Student: Which surface of the target does this binder cover?

Tutor: It covers a patch of strands and neighbouring loops on a MoaD/ThiS family protein from Nitrospirota, where exposed hydrophobic side chains lie among charged ones. Every structure and outcome here is computed, not measured.

Student: The target sequence is: MVTVLVLGNTLRDAVGESQIEVDLAAPTTVKKLIEANPDQLGGLLRFIVSREALITVNKKIGTEDSPVKDGDTVKFAHQSRTSYDGTRDIPI

The starting minibinder, 72 residues long, is: SEYYALAKEQVENMSKKEVISLIEYNSGFSKEWQRVYNRLKRKGLESISIEKLKEVLAKILADLLKVVENPQ

Backbone model:
Amino acid sequence: MVTVLVLGNTLRDAVGESQIEVDLAAPTTVKKLIEANPDQLGGLLRFIVSREALITVNKKIGTEDSPVKDGDTVKFAHQSRTSYDGTRDIPI
Amino acid sequence: SEYYALAKEQVENMSKKEVISLIEYNSGFSKEWQRVYNRLKRKGLESISIEKLKEVLAKILADLLKVVENPQ
């Protein structure tokens, strides 16, 4: 079983809960975990695709591709992404 | 900081591919780190030592761990 923690009103509104338990039959990734559980976690998908969610697995910052196994805790926190301003990032 | 030490531990045994993936995803939450990432990308991420990439990643992760563990 994987524990999913959802932080902040934006993400909680998208899934309807702050803590969700999901069964996991085999190791997966964060994104695949969401896609395999559309009724419980599907509201998170757009935030993962737009990369507007900070992701942790067992208190370690990860990505949508981070591995998830049985017994893990996955946390999502909403965070706005910044616009890249290329005029300030001079080429190496 | 306490978060930087934790981040250094997290990245210690990562592969270069894993380090790059985490930098790409997590640099976008800060204009400063996004600028750093874009500069490294222009140089060629594969040409940069894993030690330098781990240093950059640990700093990014430390900033984000502080945010996640201390929500405002």
């Amino acid at each position: 079983m994987v524990t999913v923690l959802v932080l902040g009103n934006t993400l909680r509104d998208a899934v309807g809960e702050s803590q969700i338990e999901v069964d996991l039959a085999a190791p997966t990734t964060v994104k695949k975990l969401i896609e395999a559980n559309p009724d419980q976690l599907g509201g998170l998908l757009r935030f993962i695709v737009s990369r507007e969610a900070l992701i942790t697995v067992n208190k370690k910052i990860g990505t949508e591709d981070s591995p998830v196994k049985d017994g893990d805790t996955v946390k999502f926190a909403h965070q706005s992404r910044t616009s890249y301003d290329g005029t300030r990032d001079i080429p190496i | 900081s306490e978060y930087y030490a934790l981040a250094k531990e997290q990245v210690e045994n990562m592969s270069k591919k894993e380090v790059i993936s985490l930098i790409e995803y997590n640099s976008g939450f800060s204009k400063e780190w996004q600028r750093v990432y874009n500069r490294l990308k222009r140089k060629g991420l594969e040409s940069i030592s894993i030690e330098k990439l781990k240093e950059v990643l640990a700093k990014i992760l430390a900033d984000l761990l502080k945010v996640v563990e201390n929500p405002q």

Each trial mutates the best design so far, the parent. First comes leucine 40 to valine, at a helix 3 position with no lasting target contact. Does it reduce the binder's hold?

Tutor: No, the predicted hold is about the same. Valine makes no lasting contact either, and the starting design remains the parent.

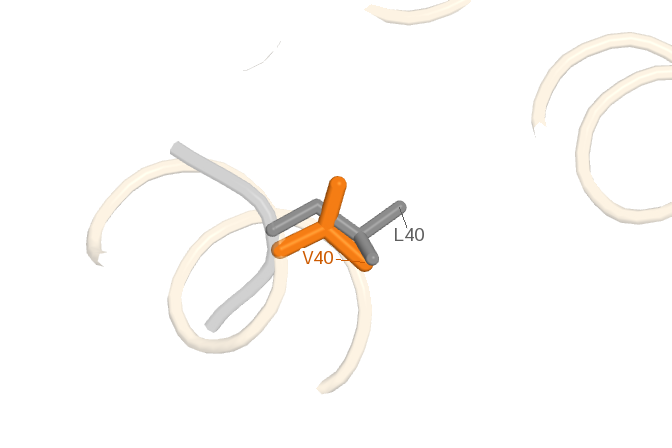
Leucine 40 to valine, with the old side chain gray and the new one orange; target residues, otherwise blue, are too distant to appear. Dashes in these pictures mark polar contacts in a single prediction; only those that persist from model to model count as bonds in the text.

Student: Binder Leu61, in helix 4, rests against target Ile61. Would leucine 61 to tryptophan bind more weakly than the parent, or more strongly?

Tutor: Probably neither; the predictions are roughly equal. Tryptophan meets the same isoleucine while helix 2 loses some packing, so the extra bulk seems to buy nothing.

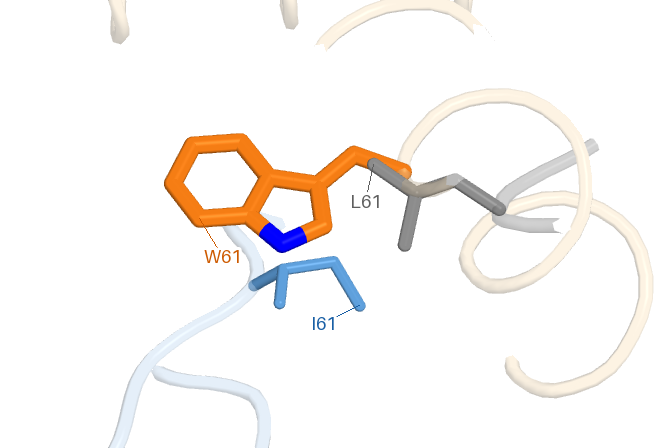
Leucine 61 to tryptophan, beside target Ile61.

Student: Binder Asn38, in helix 3, grazes target Tyr84 and Asp89. If I change asparagine 38 to leucine, does binding go down?

Tutor: No, predicted binding holds steady. Leucine settles against target Tyr84, without evident benefit.

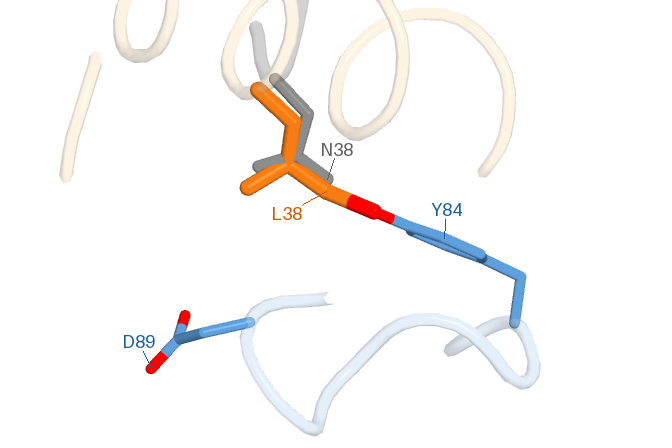
Asparagine 38 to leucine, with target Tyr84 and Asp89.

Student: In the same helix, Gln34 hydrogen-bonds to target Thr82 and leans on target Tyr84. Does glutamine 34 to lysine make the binder stickier?

Tutor: No, it is modelled as about equally sticky. Lysine keeps the tyrosine contact but drops the hydrogen bond, suggesting that bond contributes little.

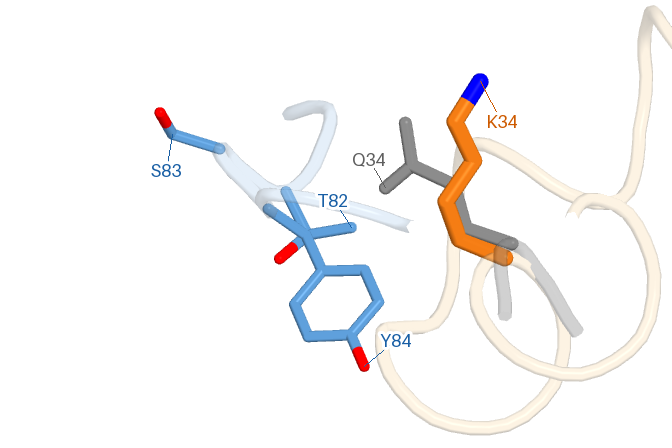
Glutamine 34 to lysine, with target Thr82, Ser83 and Tyr84.

Student: Binder Tyr25, in helix 2, touches target Arg51, Ile55 and Thr63. It hydrogen-bonds to the target's Ala53 backbone and, through its own backbone, to target Arg81. Does tyrosine 25 to tryptophan bring stronger binding?

Tutor: No, computed binding roughly matches the parent's. The binder shifts, with tryptophan against target Arg51 and Arg81. Helix 2 loses contacts with target Gly62 and Thr63 while helix 4 reaches target Lys59, perhaps an even trade.

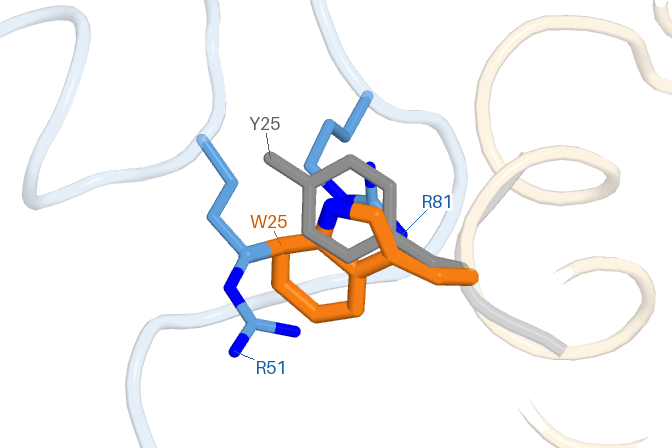
Tyrosine 25 to tryptophan, with target Arg51 and Arg81.

Student: Binder Arg42, in helix 3, only brushes target Asp89. Pick the word for binding after arginine 42 to isoleucine: stronger or weaker?

Tutor: Neither; it is predicted to be about equal. Isoleucine has no persistent target contact, and some helix 2 contacts lapse at no apparent cost.

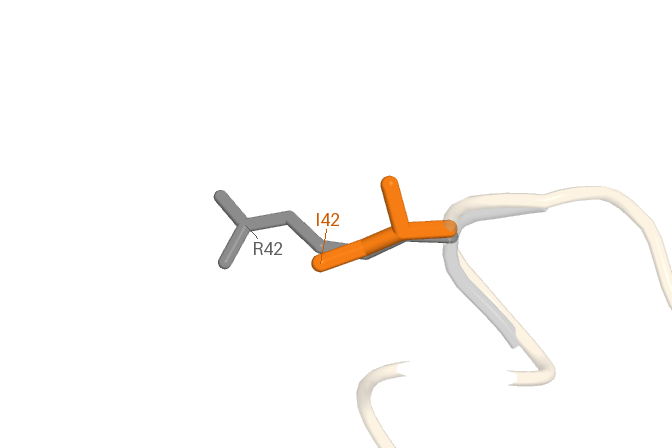
Arginine 42 to isoleucine, with no target residue near enough to show.

Student: Nearby, binder Arg39 also skims target Asp89. Does arginine 39 to valine reduce the hold?

Tutor: No, the modelled hold is essentially unaffected. Valine makes no regular contact, so that glancing approach of opposite charges probably matters little.

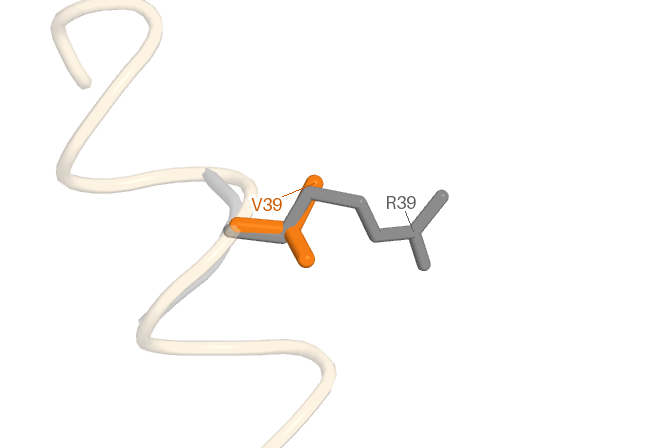
Arginine 39 to valine, with no target residue within drawing range.

Student: Back to binder Gln34, which meets target Thr82 and Tyr84. Would glutamine 34 to phenylalanine bind more weakly or more strongly?

Tutor: Roughly equally, by prediction. The ring lies against both residues without the hydrogen bond. Amide, amine and aromatic side chains all seem tolerated here, and the parent is still the starting design.

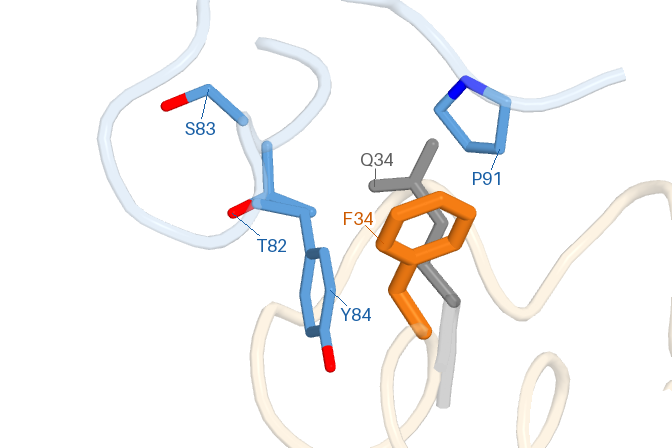
Glutamine 34 to phenylalanine, with target Thr82, Ser83, Tyr84 and Pro91.

Student: Binder Asn26, in helix 2, hydrogen-bonds to the backbone of target Gly62. If I change asparagine 26 to histidine, does binding go down?

Tutor: No, predicted binding goes up greatly. Histidine keeps that bond and adds packing against target Ile61. Binder Tyr25 also exchanges its hydrogen bond to target Ala53 for one to target Glu64. The compact polar ring plausibly suits a spot where exposed backbone adjoins a hydrophobic side chain. This becomes the parent.

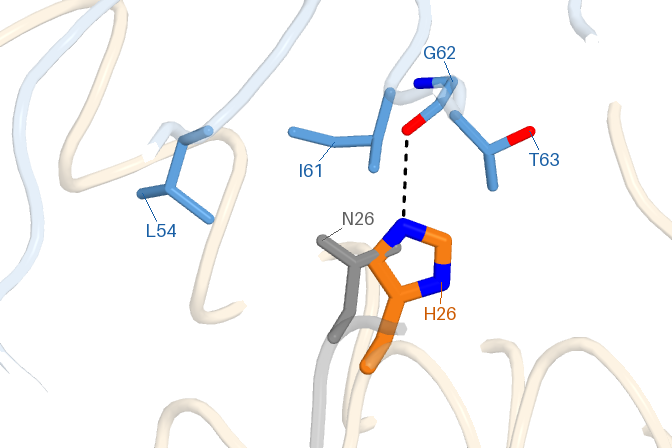
Asparagine 26 to histidine, with target Leu54, Ile61, Gly62 and Thr63.

Student: That histidine now engages target Ile61 and Gly62. Does histidine 26 to tyrosine make the binder stickier?

Tutor: No, far less sticky in the prediction. Tyrosine keeps both contacts, but binder Tyr25 loses target Thr63 and Glu64, and binder Glu24 loses a salt bridge to target Arg51. The longer side chain may unsettle its neighbours. Histidine stays.

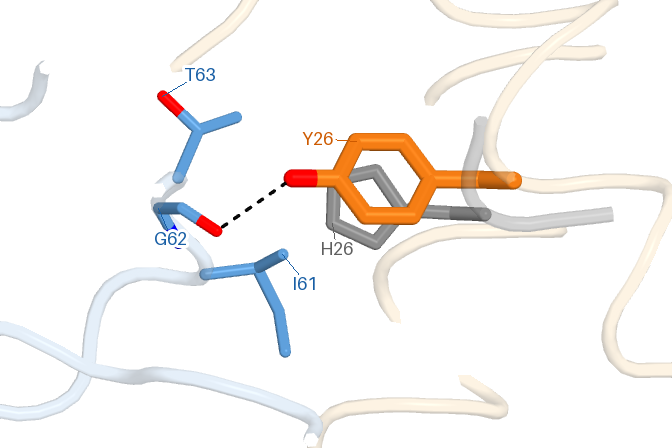
Histidine 26 to tyrosine, with target Ile61, Gly62 and Thr63.

Student: In this parent, helix 3's Lys31 scarcely reaches target Tyr84. Does lysine 31 to arginine bring stronger binding?

Tutor: No, expected binding is about the same, so lysine stays. Arginine retains the charge and merely grazes target Thr82.

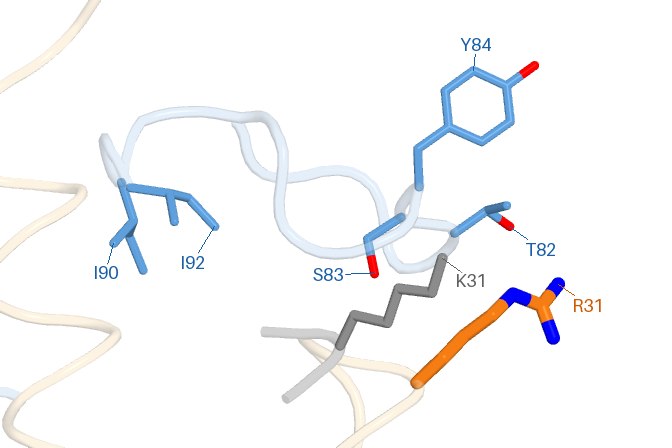
Lysine 31 to arginine, with target Thr82, Ser83, Tyr84, Ile90 and Ile92.

Student: Pro71, in the binder's tail loop, has no stable target contact. Choose the word for binding after proline 71 to alanine: stronger or weaker?

Tutor: Stronger, the prediction says. Alanine tucks against target Leu7, and the backbone of binder Gln72 hydrogen-bonds to target Gly8 and Arg12. Removing proline's constraint may let the tail lie along the target. This mutation joins His26 in the parent.

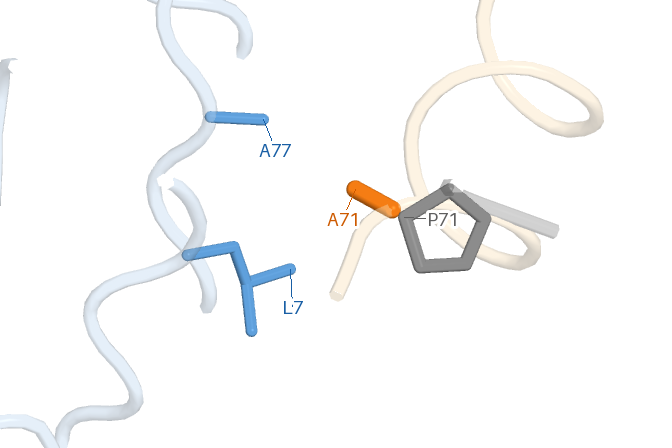
Proline 71 to alanine, with target Leu7 and Ala77.

Student: Binder Phe29, in helix 2, nestles among target Arg51, Glu52, Ala53, Leu54 and Gln79. Does phenylalanine 29 to isoleucine reduce the hold?

Tutor: Yes, the computed hold is reduced. Isoleucine reaches only target Gln79, and binder His26 loses target Ile61 and Gly62. A shorter, branched side chain apparently cannot span the surface that the flat ring covers, so phenylalanine remains.

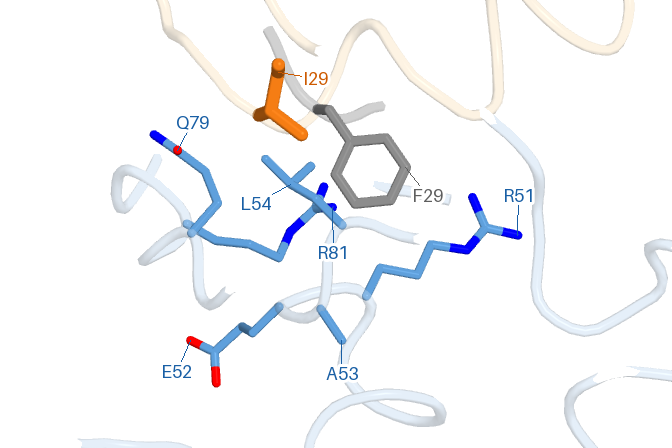
Phenylalanine 29 to isoleucine, with target Arg51, Glu52, Ala53, Leu54, Gln79 and Arg81.

Student: Next door, binder Gly28 makes a backbone hydrogen bond to target Arg81. Would glycine 28 to proline bind more weakly or more strongly?

Tutor: More strongly, by prediction. Proline presses against target Arg81 and its backbone hydrogen-bonds to target Thr82, although binder Phe29 loses target Ala53. Proline often disrupts helices, but here it may fix a useful backbone shape while adding contact. It is carried forward.

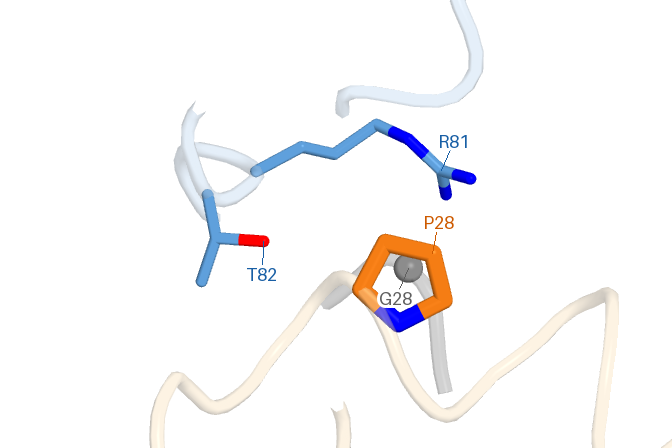
Glycine 28 to proline, with target Arg81 and Thr82.

Student: Binder Tyr25 now lies against target Arg51, Thr63 and Glu64, with hydrogen bonds to that glutamate and, by its backbone, to target Arg81. If I change tyrosine 25 to leucine, does binding go down?

Tutor: Yes, predicted binding drops sharply. Leucine keeps only target Arg51, and binder His26 loses its contacts too. Since tryptophan is tolerated in the starting design, a large aromatic ring may matter more than the hydroxyl, though the parents differ. Tyrosine stays.

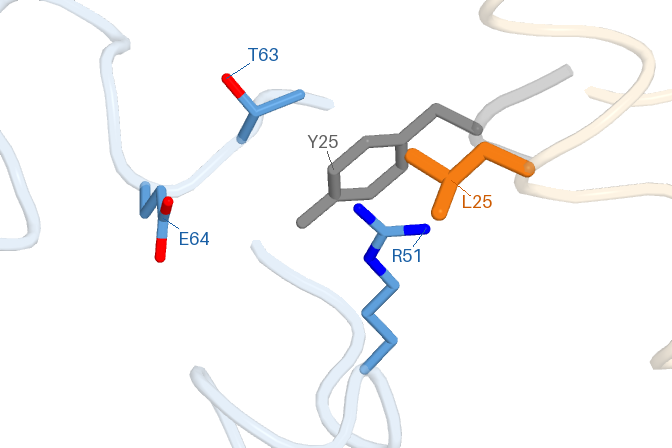
Tyrosine 25 to leucine, with target Arg51, Thr63 and Glu64.

Student: Binder Val68, in helix 4, sits on the target's strand residues Leu54, Thr56 and Lys75. Does valine 68 to phenylalanine make the binder stickier?

Tutor: No, it is modelled as much less sticky. The ring additionally touches target Leu7, Ile55, Ile61, Phe76 and Ala77, yet binder His26 loses its bond to target Gly62, and binder Phe29 and Lys31 part from target Arg81 and Thr82, respectively. The bulk may pry the rest of the interface out of position.

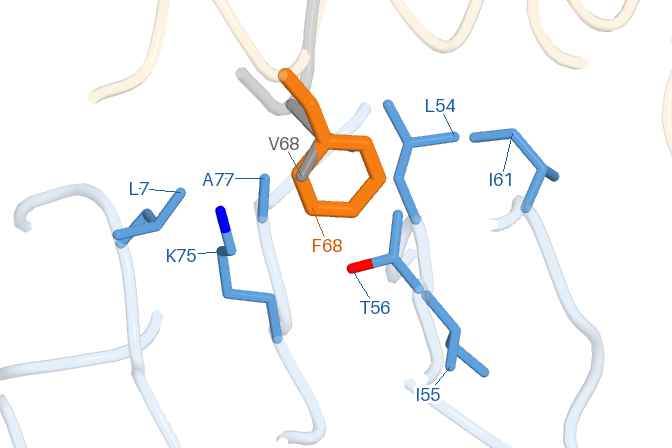
Valine 68 to phenylalanine, with target Leu7, Leu54, Ile55, Thr56, Ile61, Lys75 and Ala77.

Student: Which design comes out best overall?

Tutor: The one combining asparagine 26 to histidine, proline 71 to alanine and glycine 28 to proline. Its interface is confidently modelled, and it is predicted to bind far better than the start: SEYYALAKEQVENMSKKEVISLIEYHSPFSKEWQRVYNRLKRKGLESISIEKLKEVLAKILADLLKVVENAQ

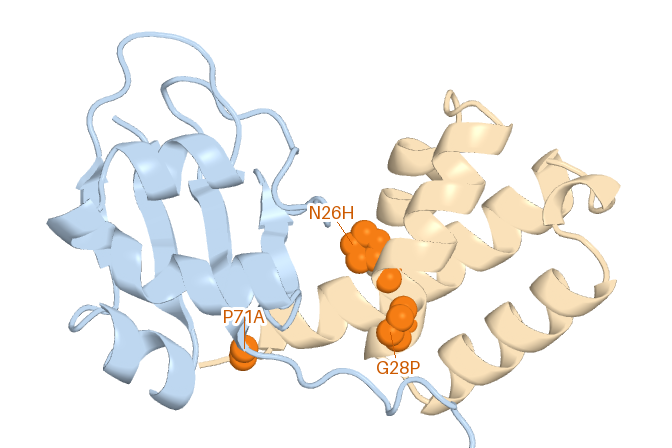
The final complex, with the target pale blue, the binder pale orange and side chains that differ from the start as orange spheres.

Student: What does this target want from a binder?

Tutor: In helix 2, the predictions favor rings of particular sizes: a large aromatic at 25 beside target Arg51, histidine at 26 against target Ile61 and Gly62, proline at 28 by target Arg81 and Thr82, and phenylalanine at 29 reaching target Leu54 and Gln79.

In helix 4, the favored design covers target Leu54 and Ile61 with hydrophobic side chains: binder Leu61, Leu64, Leu65, Val67 and a compact Val68. Alanine at 71 appears to help the tail reach target Leu7, Gly8 and Arg12. Binder Gln10 bonds to the target's Ile61 backbone and binder Glu69 pairs with target Lys75, though no trial tests either.

The helix 3 mutations make little predicted difference. What the predictions advise against is replacing the aromatics at 25 and 29 with smaller aliphatic side chains, or enlarging 26 to tyrosine or 68 to phenylalanine, even when the larger residue touches more of the target.